# A nanobody against an Rrf2 family regulator, edit by edit

The target was an Rrf2 family transcriptional regulator from Hyphomicrobiales.

Target sequence: MSLVPTRGLLAILAVLDIALNATERPLSAKSLATRYNLAPRYLEPMLQMLVHVGILKGIRGPHGGYRLGRPPSSLTVAEILQAALADNNDPYPPLKRNPVVARVILPSLDLAERMMSDTLKSITIEALANRAAALKVAGE

Starting nanobody (numbered sequentially, not by an antibody scheme): QLQLVESGGGLVQAGGSLRLSCTASGSSSIMGWFRQGPGKEREFVAVITGGVGITYYVDSVKGRFTISRDNAKNTLYLQMNSLKSEDTAVYYCAARDLLTLEYEYWGKGTRVTVSS

Predicted structure:
């Protein structure tokens, strides 16, 4: 079970995939969507948001697509999630004005949210790439 | 699907060098070298990612071996310097995609023998 929404997990995966596979040419939204068995329209808005905030760089032209906008050592899971989840599609009205939410619930969650945020800020795309590279390196 | 062919193995004196090559029929996100010495299980040697080229080595070869890749030629290299008798093994090229957990593609191997 993960507290990170699927859209957030997908954003992290896409950035990691670009970090590992965009060597000589950028990766297109179409190629990424094919790899994940998704239609490109599910990825394009998220990828464009990642470009807008500088996590990715968009390359125009017939061989265009996406590359990393910054080195993997400077790209954190926290900022990827913040960008990917910024387009809030939550159907519910904001609850911050509710006095129980504001004065009881949110303060009670504050430490946990701060610890999660701090931990996510410490996880870089470089660290994830290292973990992926190290996976299954032992023989039988 | 993906085919891997190693070359460059041979007999070399301790302290010497060899460069192994692995020609691939296409590209892969993660490529590496494994080896199997006489009477031993196959063990990891080195791995390199595509894209930003992150590398990882087993401790016993750090500073002596260098993994690299030429993406235009779909070729993976292992430069082996300061060879020791413990490096005697069949060396295998292997590849996996980021989206899979197992190294799915393996070459047939190339033999390296380090004589004292």
């Amino acid at each position: 079970m993960s507290l990170v929404p699927t859209r957030g997990l997908l954003a992290i995966l896409a950035v990691l995939d670009i970090a590992l596979n965009a060597t000589e040419r950028p990766l297109s939204a179409k190629s990424l969507a094919t790899r994940y068995n998704l239609a490109p329209r599910y990825l394009e808005p998220m990828l464009q948001m990642l470009v807008h905030v500088g996590i990715l760089k968009g390359i125009r032209g017939p061989h265009g697509g996406y590359r990393l906008g910054r080195p993997p050592s400077s790209l954190t899971v926290a900022e990827i999630l913040q960008a990917a989840l910024a387009d809030n599609n939550d159907p519910y009205p904001p609850l911050k004005r509710n006095p129980v939410v504001a004065r009881v619930i949110l303060p009670s969650l504050d430490l946990a949210e701060r610890m999660m945020s701090d931990t996510l800020k410490s996880i870089t795309i470089e660290a994830l790439a290292n973990r992926a590279a190290a996976l299954k390196v032992a023989g039988e | 699907q993906l085919q891997l062919v190693e070359s460059g193995g041979g007999l070399v004196q301790a302290g010497g060098s060899l460069r192994l090559s692995c020609t691939a029929s296409g590209s892969s996100s993660i490529m590496g070298w494994f080896r199997q010495g006489p009477g031993k299980e196959r063990e990891f040697v080195a791995v390199i990612t595509g894209g930003v080229g992150i590398t990882y080595y087993v401790d016993s070869v750090k500073g002596r071996f260098t993994i690299s890749r030429d993406n235009a030629k779909n070729t993976l290299y292992l430069q082996m310097n300061s060879l020791k008798s413990e490096d005697t093994a069949v060396y295998y090229c292997a590849a996996r995609d980021l989206l899979t957990l197992e190294y799915e593609y393996w070459g047939k191997g190339t033999r390296v023998t380090v004589s004292s």

All structures and binding effects described here were predicted by computation, and none was measured in a laboratory.

## CDR3 and the target helices

The first mutant was Asp97Gln, in the binder's third complementarity-determining region (CDR3). In the starting design, which served as the reference, Asp97 formed a salt bridge with target Arg35. Predicted affinity decreased sharply. The mutant could not be placed reliably on the target, so its contacts were unknown. Glutamine can form hydrogen bonds but is neutral, which suggested that the negative charge opposite Arg35 mattered.

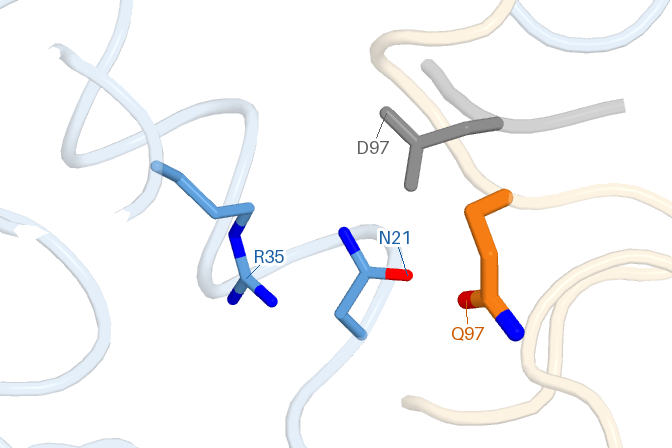
Binder edit Asp97Gln beside target Asn21 and Arg35, with the old side chain in gray, the new one in orange and target residues in blue. Throughout, dashed lines are the polar contacts of just the one model drawn; some don't hold up in repeat predictions, and the text doesn't count them.

Leu98Gly removed the neighboring side chain, which lay against target Leu16, Asp17 and Leu20. This mutant underperformed the reference in silico by a wide margin, and no dependable binding mode emerged. Glycine probably left a hydrophobic patch of helix uncovered while also making the loop more flexible.

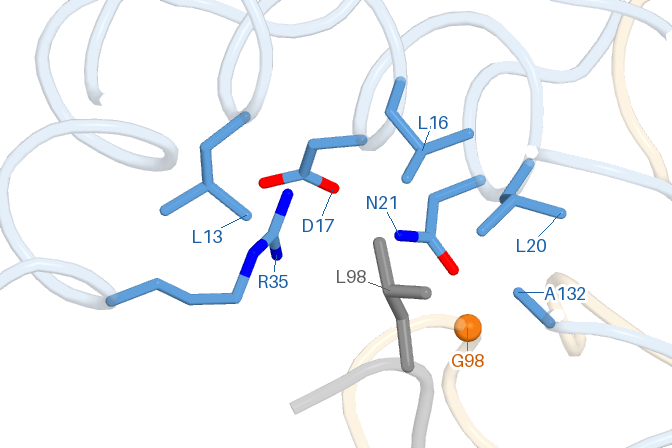
Binder edit Leu98Gly, with target residues including Leu16, Asp17 and Leu20.

Arg96Glu reversed the charge of a binder residue that hydrogen-bonded to the backbone of target Ala132. The result was a large decrease in predicted affinity, with the bound arrangement left uncertain. Arginine can donate a hydrogen bond to a backbone carbonyl and a charged glutamate cannot, so that anchor was presumably lost.

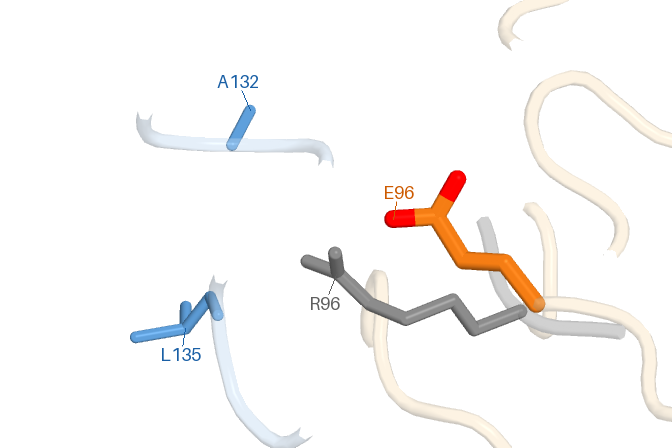
Binder edit Arg96Glu, overlaid on the reference pose, near target Ala132 and Leu135.

Binder Leu99 rested against target Leu13, Arg35 and Tyr36, and Leu99Thr made it shorter and more polar. In silico, the mutant fell far behind the reference. It gave no trustworthy complex, but threonine likely lacked the reach and nonpolar surface to fill the space among these residues.

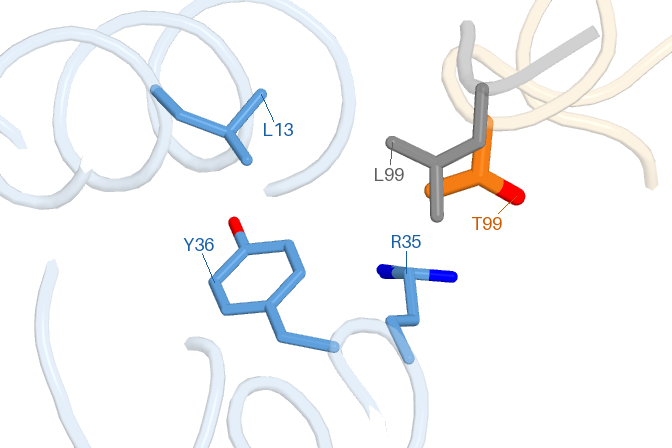
Binder edit Leu99Thr among target Leu13, Arg35 and Tyr36.

Further along CDR3, Tyr103Glu replaced a ring that only grazed target Ala133, Leu135, Lys136 and Val137. Predicted affinity dropped steeply, and the binder's position became unclear. Such light contacts did not explain so large a loss. The ring may have supported the shape of CDR3, or a carboxylate may have been poorly tolerated beside this largely nonpolar stretch.

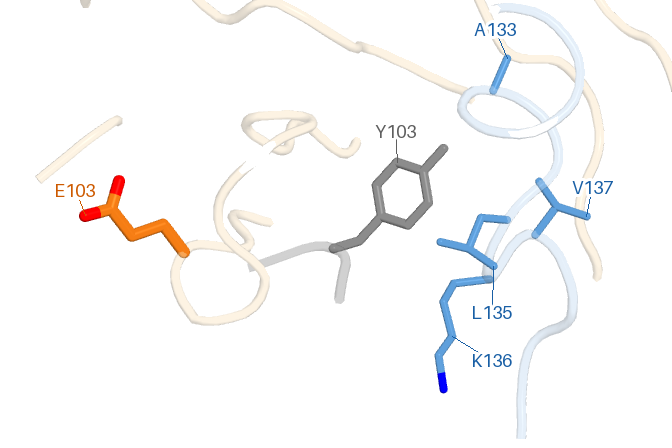
Binder edit Tyr103Glu, overlaid on the reference pose, with target Ala133, Leu135, Lys136 and Val137.

## CDR2 at target Ala19 and Leu20

With the starting design still the reference, Gly51Asn added a side chain where the CDR2 backbone hydrogen-bonded to the backbone of target Leu20. The mutant heavily underperformed in silico and had no convincing pose. Glycine permits close approach and backbone angles that most residues disfavor, and either property could have been needed here, at the end of a target helix.

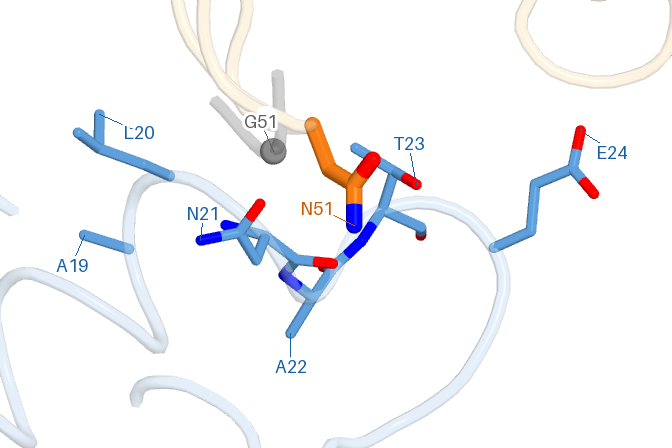
Binder edit Gly51Asn, overlaid on the reference pose, along target Ala19 through Glu24.

Next came Val52Gly. Binder Val52 shared a backbone hydrogen bond with target Ala19 and nestled against Ala19 and Pro72. A large decrease in predicted affinity followed, and the modelled complex was too uncertain to read. Glycine has the backbone groups for the same bond, so the likely causes were lost nonpolar contact and a looser loop.

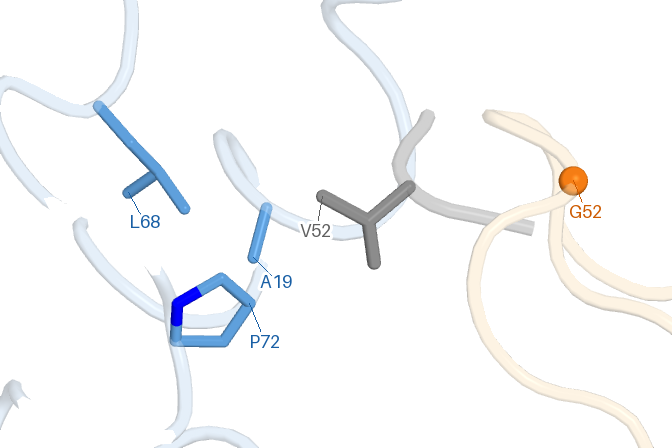
Binder edit Val52Gly, overlaid on the reference pose, near target Ala19, Leu68 and Pro72.

Val52Ile lengthened the same side chain, facing target Ala19 and Pro72, by one carbon. Predicted affinity increased. Ile52 kept the backbone bond and both existing contacts, and it also reached target Leu20. Like valine, isoleucine branches at its beta carbon, so it probably preserved the loop's shape while covering more hydrophobic surface. This mutant became the reference, and Ile52 was carried forward.

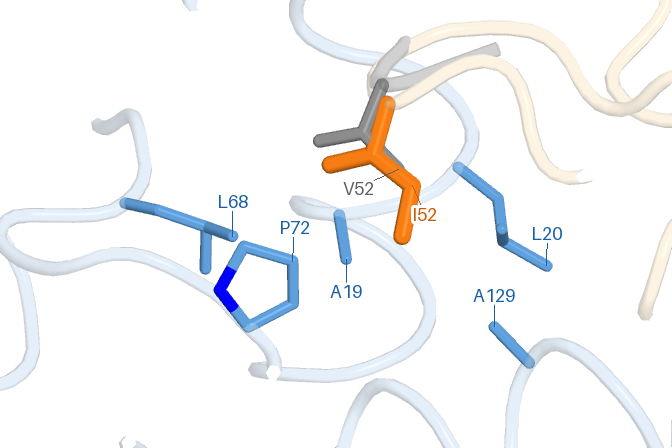
Binder edit Val52Ile, with target residues including Ala19, Leu20 and Pro72.

## CDR1 at the edge of the interface

Ser29Val altered a CDR1 residue that lightly brushed target Leu20 and Asn21. Against the new reference, it underperformed greatly in silico, with no reliable placement on the target. Serine's faint contacts offered little explanation. One possibility was that a branched, nonpolar side chain fitted poorly near polar target residues such as Asn21 and Arg35.

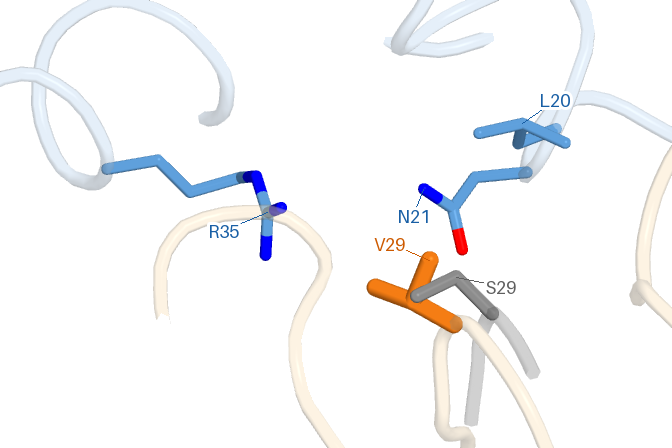
Binder edit Ser29Val near target Leu20, Asn21 and Arg35.

Ser27Leu put a larger hydrophobic side chain at a binder position that had no consistent contact with the target. Predicted affinity was essentially unchanged. Leu27 found no lasting partner either, which probably explained the neutral result, although elsewhere binder Ile54 lost its contact with target Ala129. The reference kept its serine.

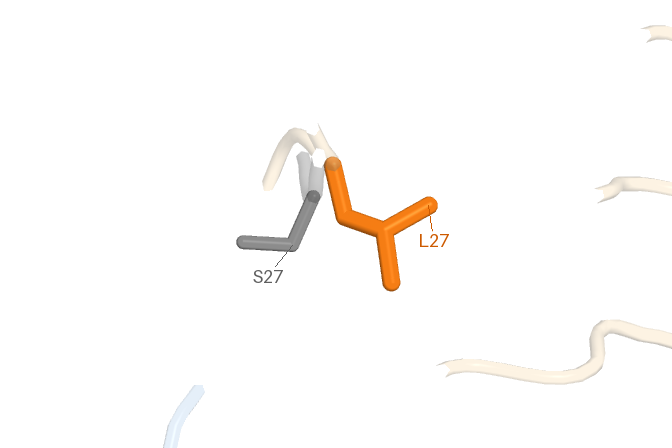
Binder edit Ser27Leu, with no target residue close enough to be drawn.

## The hydrophobic contacts of CDR3 and CDR2

Leu98Phe placed an aromatic ring where the binder's leucine met target Leu16, Asp17 and Leu20. Predicted affinity decreased, and the edit was not kept. Phe98 retained those partners and added target Leu13 and Ala132, but binder Ile52 lost contact with target Leu20. The ring may have disturbed the fit around Leu20, which the two loops shared. Together with the larger loss for glycine, this suggested a site sized for leucine, where touching more of the target did not mean fitting it better.

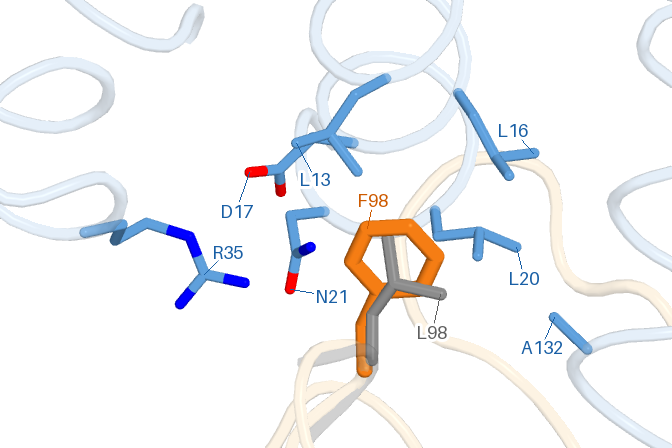
Binder edit Leu98Phe, with target residues including Leu13, Leu16, Asp17, Leu20 and Ala132.

Leu99Val shortened the binder side chain that sat against target Leu13, Arg35 and Tyr36, this time keeping it nonpolar. The reference far outperformed this mutant in silico, and no credible complex was obtained. Because valine and threonine both fared poorly, polarity alone was an unlikely explanation. Both are short and beta-branched, which pointed to a need for leucine's length and shape.

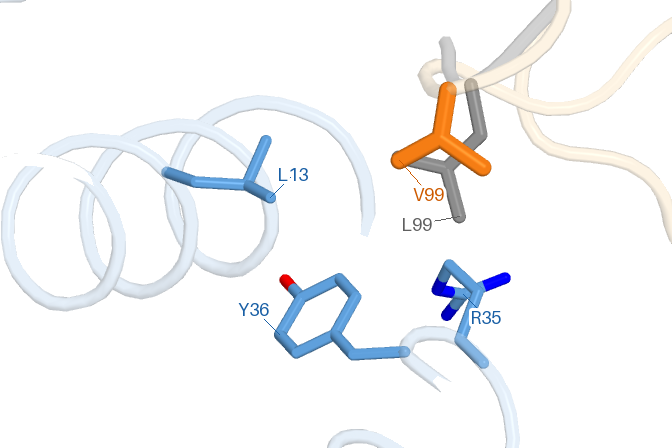
Binder edit Leu99Val among target Leu13, Arg35 and Tyr36.

In CDR2, Ile52Met substituted a longer, unbranched chain for the isoleucine that contacted target Ala19, Leu20 and Pro72 and held the backbone bond to Ala19. Predicted affinity fell markedly, leaving the binding geometry unresolved. Methionine is hydrophobic but flexible, so the whole series at this position was consistent with a preference for compact, beta-branched side chains. Ile52 stayed.

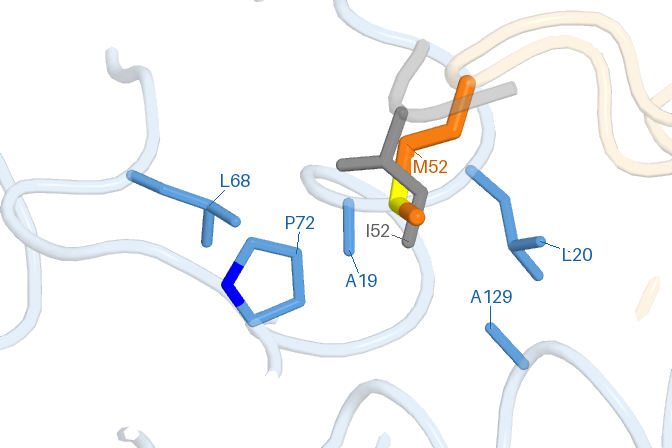
Binder edit Ile52Met, with target residues including Ala19, Leu20 and Pro72.

## CDR1 and the target loop at Asn21 and Ala22

Ser29Gln gave the binder a longer polar side chain where serine had only skimmed target Leu20 and Asn21. This mutant outperformed the reference in silico. Gln29 hydrogen-bonded to the backbone and side chain of target Asp17 and to target Arg35, and it leaned on target Leu20. Meanwhile, the backbone bond from binder Gly51 shifted from target Leu20 to Asn21.

Glutamine's amide both donates and accepts hydrogen bonds. It apparently engaged partners that serine was too short to reach and that valine's side chain could not bond with. The design carrying Ser29Gln/Val52Ile became the reference.

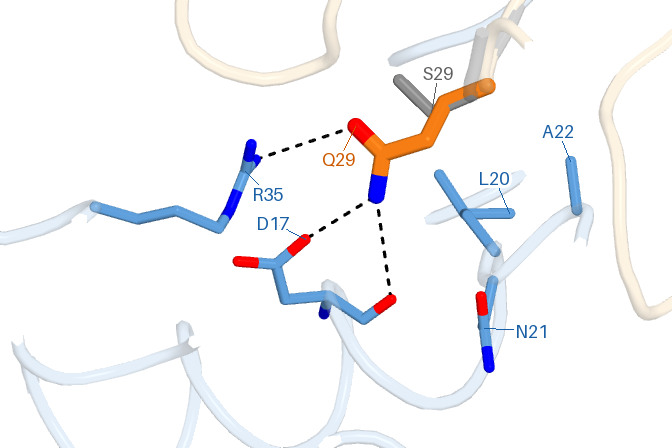
Binder edit Ser29Gln with target Asp17, Leu20, Asn21, Ala22 and Arg35.

Ser27Leu was then made in this reference, where binder Ser27 lay against target Ala22. Predicted affinity increased, and the edit was kept. Leu27 itself made only glancing contact with Ala22. However, binder Gln29 now rested on target Ala22 instead of Leu20, and binder Asn71 gained a hydrogen bond to target Glu24.

Leucine's own contacts did not account for the gain, which may have come from a small repositioning of CDR1 and the nearby framework. The same edit had been neutral before Gln29 was present, so its predicted value depended on the surrounding sequence.

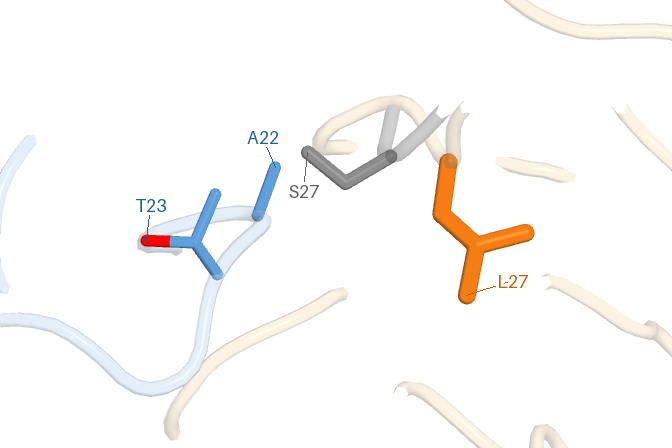
Binder edit Ser27Leu near target Ala22 and Thr23.

## The interface as a whole

The best design carried Ser27Leu/Ser29Gln/Val52Ile. It far outperformed the starting nanobody in silico, and its interface was predicted with confidence.

Final sequence: QLQLVESGGGLVQAGGSLRLSCTASGLSQIMGWFRQGPGKEREFVAVITGGIGITYYVDSVKGRFTISRDNAKNTLYLQMNSLKSEDTAVYYCAARDLLTLEYEYWGKGTRVTVSS

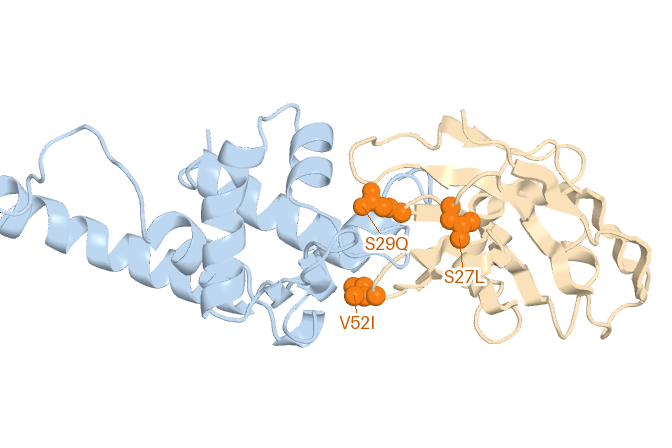
The whole final complex, with the target in pale blue, the binder in pale orange and the side chains from Ser27Leu/Ser29Gln/Val52Ile as orange spheres.

The predictions favored a binder that met this target's hydrophobic surface with closely fitted aliphatic side chains. Leucine was preferred at binder position 98, against target Leu16 and Asp17, and at position 99, against target Leu13, Arg35 and Tyr36. Position 52 favored a beta-branched residue, isoleucine over valine, against target Ala19, Leu20 and Pro72. Beside it, glycine was preferred at position 51, where the two backbones met.

Around this core, the predictions favored specific polar partners: binder Asp97 for the charge of target Arg35, binder Arg96 for the backbone of target Ala132, and binder Gln29 to link target Asp17 and Arg35. They also favored keeping the binder's aromatic Tyr103 and, once Gln29 was present, placing leucine at position 27, although direct contacts explained neither preference well.

The changes to avoid, by these predictions, were neutralizing Asp97, putting glutamate at position 96 or 103, shrinking the side chain at 52, 98 or 99, and introducing valine at 29 or asparagine at 51. Extra hydrophobic length or bulk seemed to help only when its shape suited the site, and both methionine at 52 and phenylalanine at 98 lowered predicted affinity.